The target is an HxlR-type helix-turn-helix domain protein, from a family of DNA-binding regulators.

Target sequence: MADQPLAVRPCSVAAALEILGERWALLAIREMNYGVHRFARIAAYTGASRDILADRLRKLESAGVVERRQYSEHPPRYEYHLTDAGRDVLPVMQALREWGDRWAVDEPAVELRHDCGQPLRVDRTCHHCGGLATGESVHAVPRRRARP

Starting design, a 91-residue minibinder: DERLELLEEMISFFKEAMKNKKYTKQDDFLFNYYTIAFDIKKAYEKGDLKKVRKIIEKYPEAYLEEARKLFDEDFVKKFEKMYEKLMKLFF

Folding the sequences together gives this model.
């Protein structure tokens, strides 16, 4: 049996990183979630240089994560807003923030609270059985190829 | 391809202007017209010349008149030269 040549593993995380994995991309999405929609303000709050942020917004728009909305006609001017796909990034940023709070900073700058009044603590559970989704309880299984 | 070269020049011009600290108050203007230049290029690459011309006709007066109010003479002269080339190559 001849081994297959080594090749880059296909991965949905890798595909997501092609869209979201550059430094300012997720922070621009964060600002739009905060209601910041104009280019100069997004640049100011993220600290991104303007030419880099322009490239990030173009890529996010091309991938369908954000959309332009015109807010002025004379001259025409645009804001950036999250699409449904963009809003679906927010739980991913939540998980990234939790990891950053625990492992990347000495003191978190903010505390998130749930509407119940308590500090937010999120458990991920399996829809079918209610058990916690942990590294020990979740396993990757290759998908079977469809046949014509 | 003279048309594609002009469109790339326009995109580069606005991108370089966004790097220039003397134009920091013009961020929204520069980003807006950088985006317009990309819209033109995208339509051109798809072969949709009607859309290209529609975009160009929609923005030229707002583009030039606002630039004259916001930018120095050197910037405006370069804008006008690029606009003249754009009209010549697509109309």

The site on the target spans helices (Phe39, Ala40, Arg50, Asp51, Ala54, Asp55, Arg58), strands (Arg68, Tyr71, Arg77, Tyr78, Tyr80) and loops (Arg38, Pro75, Pro76). All structures and outcomes here are computed, and none is measured. Each variant is made from and compared with the reference, the best design so far.

## Variant 1: Y59D

Predicted binding after Y59D remains comparable. Tyr59, in binder helix 3, rests against target Pro76 and hydrogen-bonds to Tyr78, whereas aspartate makes no lasting contact. The tyrosine seems dispensable here, but the mutation is not kept.

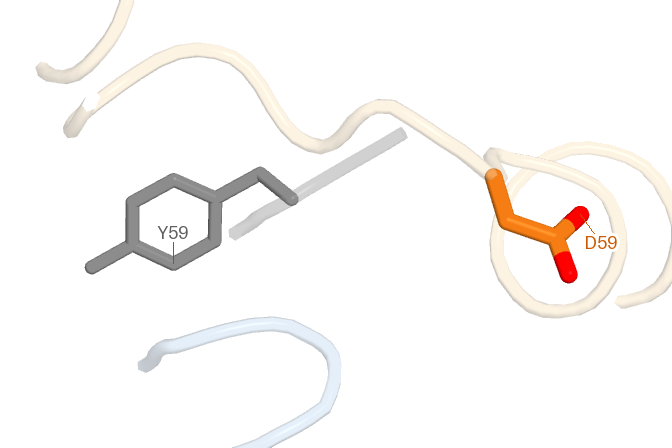
Y59D, with the old binder laid onto the new pose, the old side chain gray and the new one orange; target residues, blue in close-ups, are too distant to be drawn. In every panel, a dashed line is a polar contact in that particular model; the description keeps to bonds found in a majority of the models.

## Variant 2: D27Y, Y34I

With D27Y and Y34I, predicted binding moves downward. In binder helix 2, Asp27 touches target Phe39 and forms a salt bridge with Arg50, while binder Tyr34 lies against target Ala54. The variant cannot be placed reliably, so its contacts are unknown and neither mutation can be singled out.

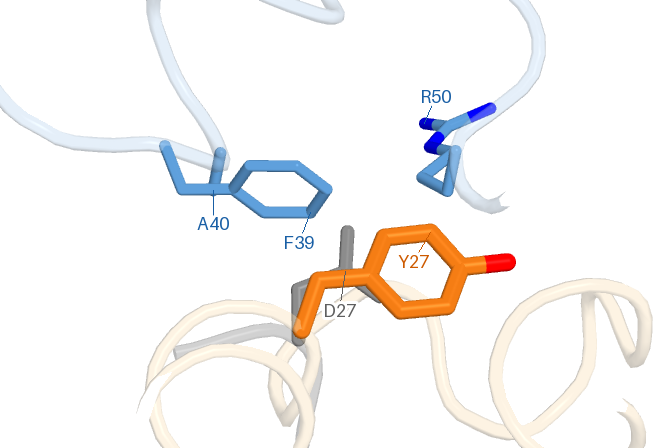
D27Y with target Phe39, Ala40 and Arg50.

## Variant 3: T24E, Y59W, A62D

T24E, Y59W and A62D amount to a neutral change in the prediction. The binder's loop residue Thr24 leans on target Arg50, which glutamate only grazes. In helix 3, positions 59 and 62 let go of target Pro75, Pro76 and Tyr78. Binder Lys15 also leaves target Asp51, but binder Pro60 reaches target Pro75, perhaps compensating.

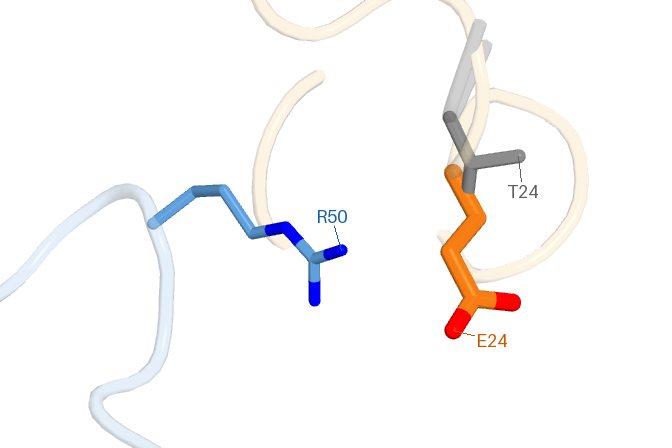
T24E with target Arg50.

## Variant 4: A17Y

A17Y in the binder leaves modelled binding as it is. Neither alanine nor tyrosine at this helix 1 position holds a target contact, suggesting room for a ring outside the interface.

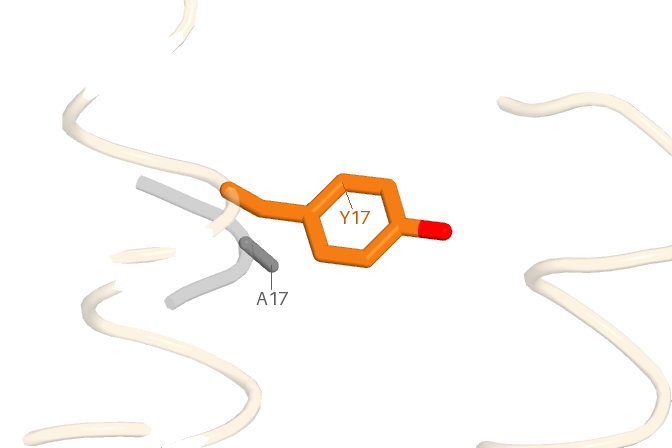
A17Y, with no target residue near enough to be drawn.

## Variant 5: A17R

As a variant of the reference, A17R is predicted to be a weaker binder. Its placement is uncertain, and since binder Ala17 has no steady target contact, contacts do not explain the loss. With tyrosine tolerated, positive charge is a likelier cause than bulk.

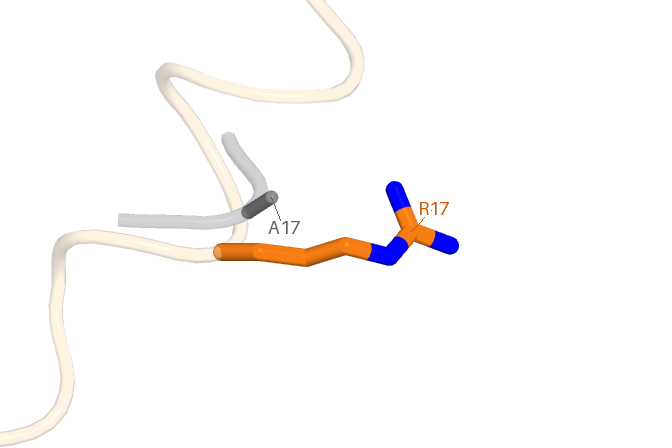
A17R, with no target residue in drawing range.

## Variant 6: F31W, Y34F

The F31W, Y34F variant is expected to bind more weakly than the reference. Phe31, in binder helix 2, sits in a hydrophobic patch of target Phe39, Ala54, Leu57 and Tyr80, with binder Tyr34 alongside. Tryptophan may be too large, although position 34 also loses its hydroxyl and no dependable pose separates the effects.

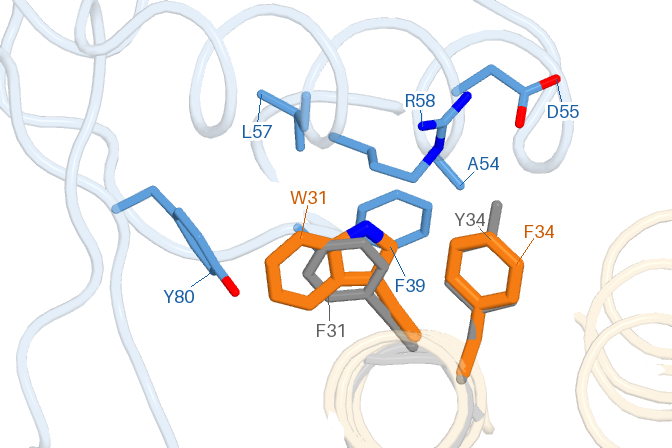
F31W and Y34F with target Phe39, Ala54, Asp55, Leu57, Arg58 and Tyr80.

## Variant 7: M18P

Computed binding deteriorates after M18P. Met18, in binder helix 1, contacts target Phe39, Arg50 and Ala54 and makes a backbone hydrogen bond to Arg50. Proline is shorter and may distort the helix, but the variant's pose is too uncertain to confirm this.

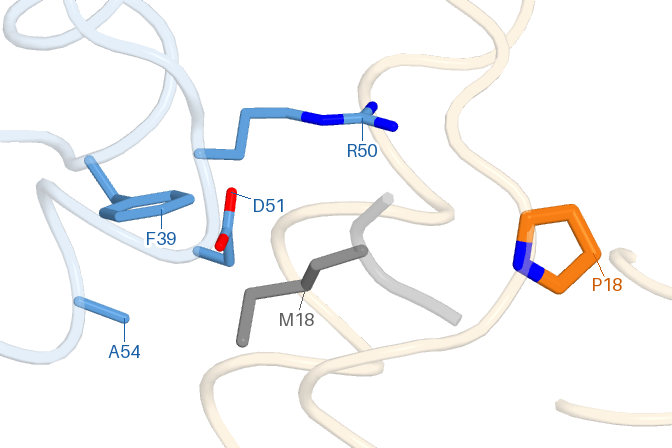
M18P laid onto the earlier design's pose, with target Phe39, Arg50, Asp51 and Ala54.

## Variant 8: K19M, F31L, E66Q

For K19M, F31L and E66Q, the predicted direction is downward. Binder Lys19 (helix 1) adjoins target Asp51, binder Phe31 fills the hydrophobic patch, and binder Glu66 (helix 3) forms a salt bridge with target Arg77. Losing the complementary charges or the ring could each matter, and no reliable pose decides between them. The starting design remains the reference.

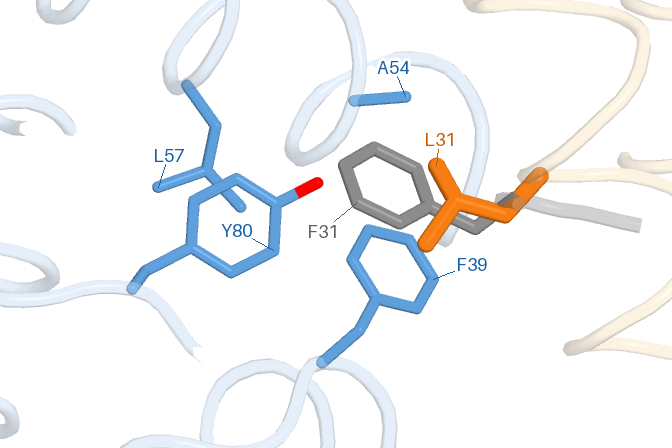
F31L with target Phe39, Ala54, Leu57 and Tyr80.

## Variant 9: F29A, K42E

F29A with K42E is a large predicted improvement and becomes the reference. Neither helix 2 position has a steady target contact beforehand, and afterwards Glu42 merely brushes target Ser62. Binder Asp28 and Tyr34 gain packing against target Ala40 and Arg58, respectively, while binder Met18 and Thr35 lose it against target Phe39 and Arg68.

Direct contacts explain little of the gain. Reversing the charge at position 42 plausibly suits this arginine-rich site, but removing the ring at 29 may matter as much.

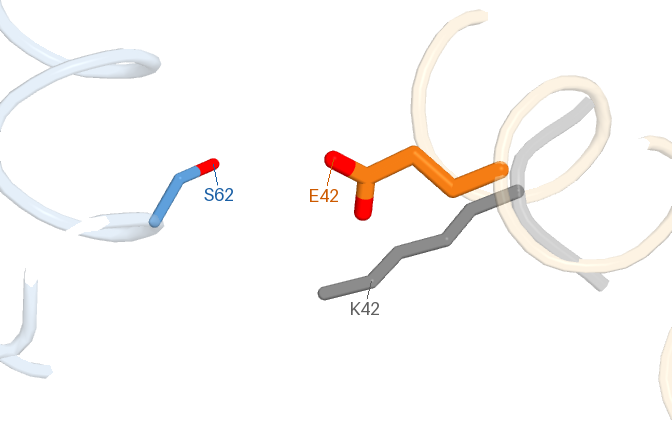
K42E with target Ser62.

## Variant 10: M18L, I36V, F38V

M18L, I36V and F38V leave predicted binding about as it is. Binder Leu18 picks up target Phe39 but gives up Ala54 and the backbone hydrogen bond to Arg50. In helix 2, Val36 loses a faint contact with target Tyr78, and Val38 meets target Arg58 as phenylalanine does. These smaller or branched hydrophobic residues appear tolerated, but the set is not kept.

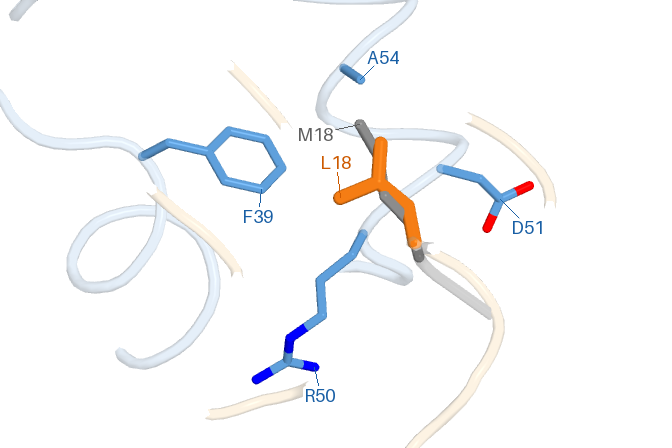
M18L with target Phe39, Arg50, Asp51 and Ala54.

## Variant 11: N32F, T35D, E42M

With N32F, T35D and E42M, all in helix 2, the design is a far weaker binder by prediction. Phe32 presses against target Arg77 and Tyr78, which asparagine only skims. Asp35 trades threonine's contact with target Arg58 for a salt bridge to Arg68, but lies close to the target's negative Glu61. Met42 has no steady contact. Repulsion at 35 and the lost charge at 42 may both contribute.

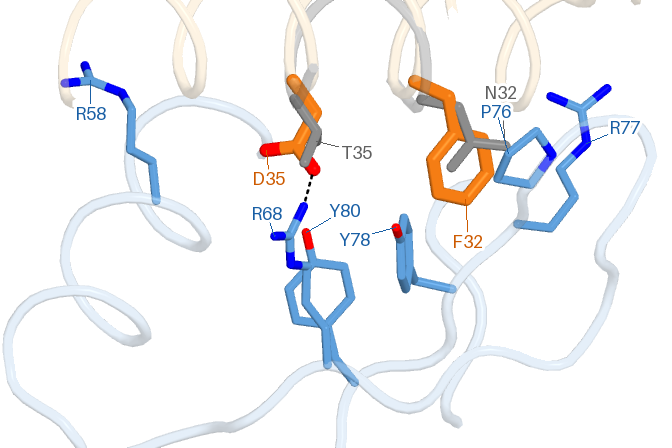
T35D and N32F with target Arg58, Arg68, Pro76, Arg77, Tyr78 and Tyr80.

## Variant 12: N32Q

The N32Q variant is expected to bind on par with the reference. The longer amide reaches target Arg77 and Tyr78 and hydrogen-bonds to the Tyr78 backbone. Losses of packing elsewhere, including binder Ala62 against target Pro75, may offset this and other new contacts.

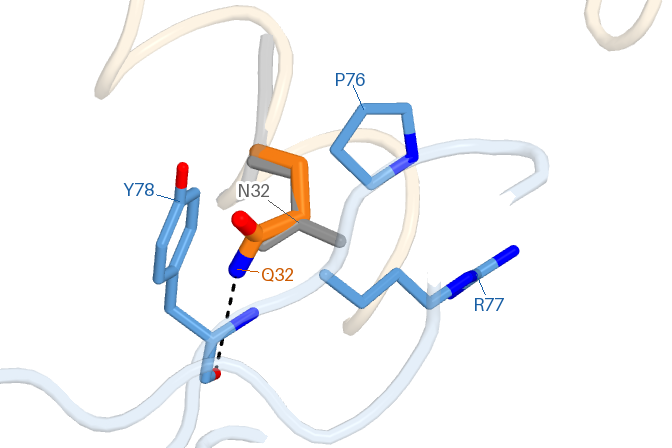
N32Q with target Pro76, Arg77 and Tyr78.

## Variant 13: K19W, T35V

Modelled binding deteriorates sharply after K19W and T35V. Binder Trp19 stays against target Asp51 and adds a hydrogen bond, but lacks lysine's complementary charge. Binder position 35 loses its hydroxyl and shifts from target Arg58 to Arg68. Binder Met18 also loses packing against target Arg50 and Asp51, so a disturbed fit of helix 1 is one possible cause.

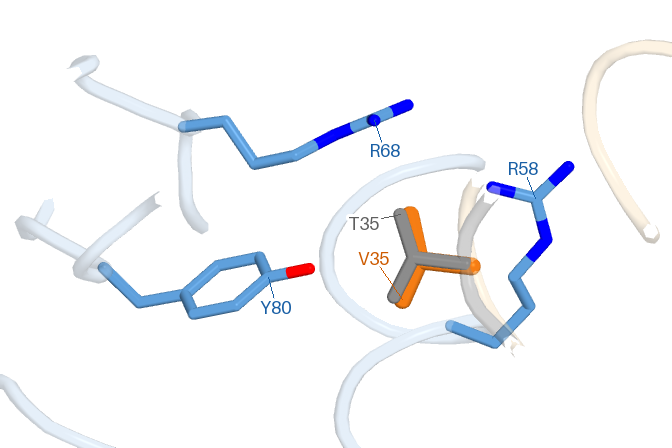
T35V with target Arg58, Arg68 and Tyr80.

## Variant 14: K15N, D28W, F31L

K15N, D28W and F31L send predicted binding steeply downward. In the reference, binder Lys15 (helix 1) forms a salt bridge with target Asp55, and binder Asp28 (helix 2) hydrogen-bonds to the backbone of target Phe39 and Ala40. Asparagine lacks the charge, tryptophan cannot mimic a carboxylate, and leucine reshapes the contact with the hydrophobic patch. Without a trustworthy pose, their shares are unresolved.

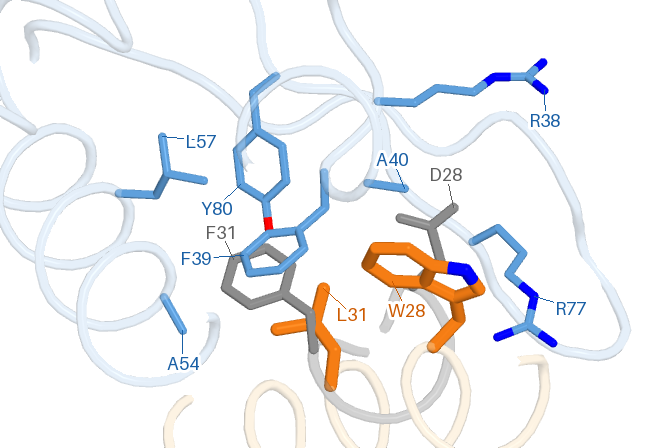
F31L and D28W with target Arg38, Phe39, Ala40, Ala54, Leu57, Arg77 and Tyr80.

## Variant 15: D27F, Y63F

D27F with Y63F is a large predicted setback. Binder Phe27 still touches target Arg50 but loses the salt bridge and the contacts with Phe39 and Ala40. In helix 3, Phe63 stays against target Pro75 and Pro76 without tyrosine's hydrogen bond to the Pro76 backbone. A poorly fitting ring at 27, the missing hydroxyl at 63, or both could be responsible.

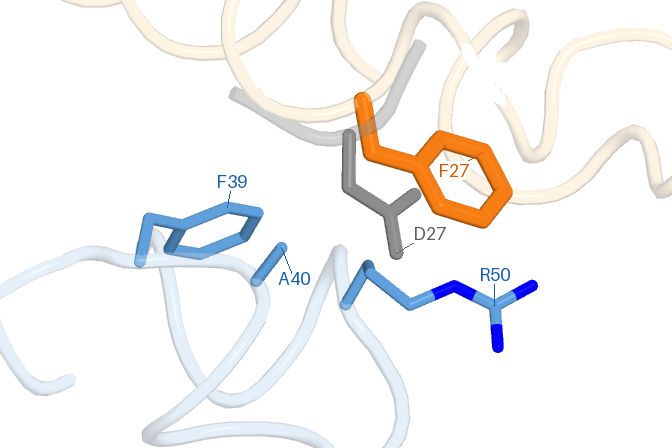
D27F with target Phe39, Ala40 and Arg50.

## Variant 16: D27A

D27A in the binder strengthens predicted binding and joins the reference. Alanine keeps contact with target Phe39 and Ala40, and binder Met18 regains target Phe39. Target Arg50 loses both the salt bridge and its backbone hydrogen bond with binder Asn20. A small nonpolar group beside Phe39 apparently outweighs these, perhaps because it avoids partly burying a charge.

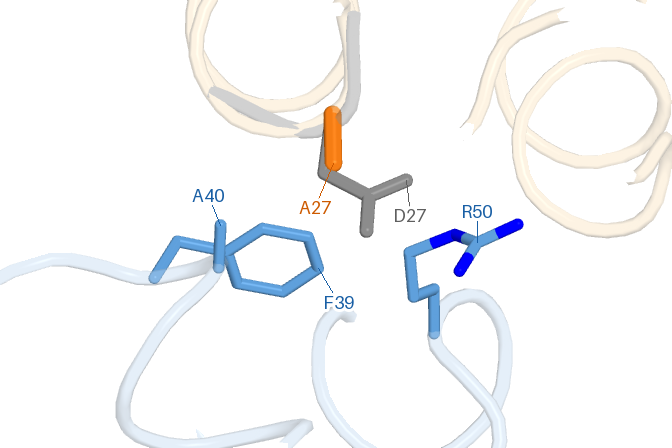
D27A with target Phe39, Ala40 and Arg50.

## Variant 17: M18L, A27Q

The M18L, A27Q variant is computed to be a weaker binder than the reference. Binder Leu18 loses target Ala54, while binder Gln27 keeps target Phe39 and Ala40 and adds Arg50. The result fits a preference for a small residue at 27, though glutamine is not tested alone.

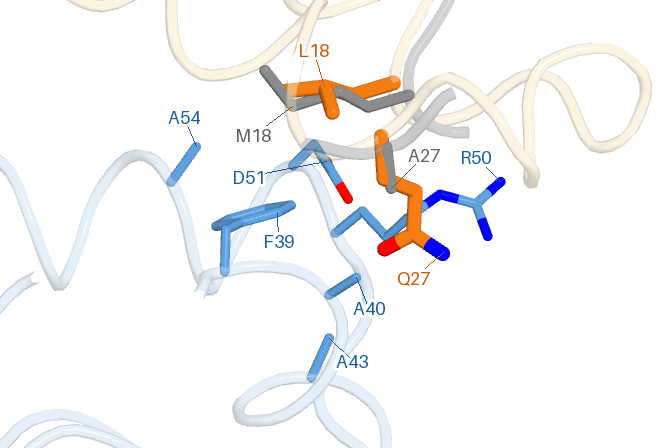
M18L and A27Q with target Phe39, Ala40, Ala43, Arg50, Asp51 and Ala54.

## Variant 18: M18L, F31I, F38M

The M18L, F31I, F38M variant is expected to bind more strongly than the reference, and replaces it. Binder Leu18 holds target Phe39 and Arg50 but loses Ala54, and binder Ile31 covers the hydrophobic patch except for target Leu57. Binder Met38 stays against target Arg58 and adds a backbone hydrogen bond to it. Binder Asn20 regains its bond to target Arg50, and binder Asn32 engages target Arg77 and the Tyr78 backbone. Replacing the rings may let helix 2 seat better, but no single mutation can be credited.

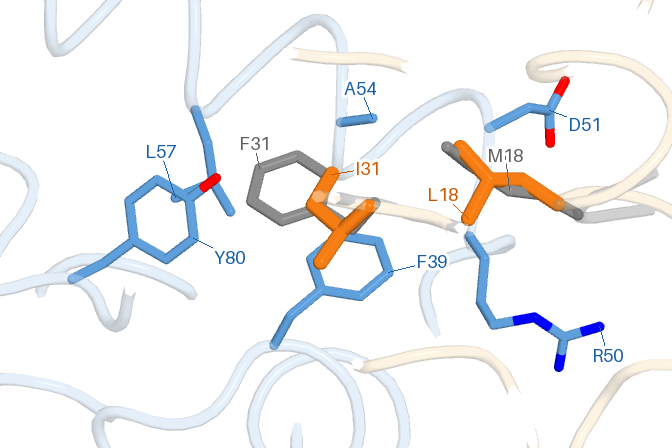
M18L and F31I with target Phe39, Arg50, Asp51, Ala54, Leu57 and Tyr80.

## Final design

Variant 18 is the best overall, carrying M18L, D27A, F29A, F31I, F38M and K42E. It is predicted to bind far better than the starting design, with a confidently modelled interface.

Final sequence: DERLELLEEMISFFKEALKNKKYTKQADALINYYTIAMDIKEAYEKGDLKKVRKIIEKYPEAYLEEARKLFDEDFVKKFEKMYEKLMKLFF

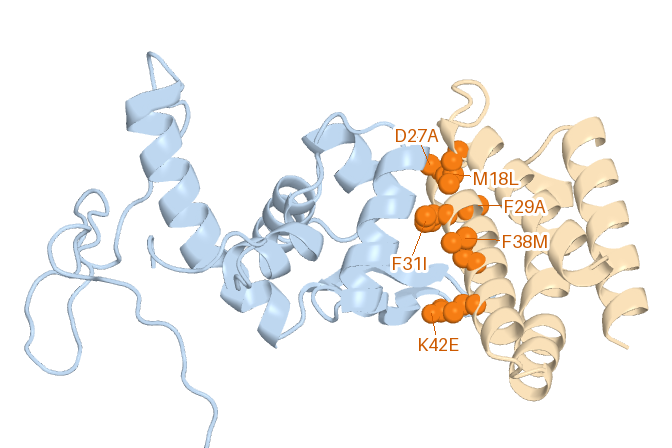
The whole final complex, with the target pale blue, the binder pale orange and side chains that differ from the start as orange spheres.

## What the target wants

The predictions favor a compact nonpolar center against target Phe39, Ala54 and Tyr80. On the binder, this means leucine or methionine at 18, alanine at 27, and isoleucine or phenylalanine at 31. Position 38, against target Arg58, accepts several hydrophobic shapes.

Around that center, the favored design matches the target's charges. Binder Asp39, Glu42 and Glu66 face target Arg58, Arg68 and Arg77, while binder Lys15 and Lys19 face target Asp55 and Asp51. Binder Asp28, Asn32 and Tyr63 supply hydrogen bonds to the target backbone. Most of these roles rest on modelled contacts and combined mutations, and a contact need not be essential, as binder Tyr59 shows.

On the binder, the predictions disfavor proline at 18 and arginine at 17. With less certainty, because the mutations come in combinations, they also disfavor larger residues at 27, tryptophan at 28, tryptophan or leucine at 31, aspartate or valine at 35, and removal of the complementary charges around the nonpolar center.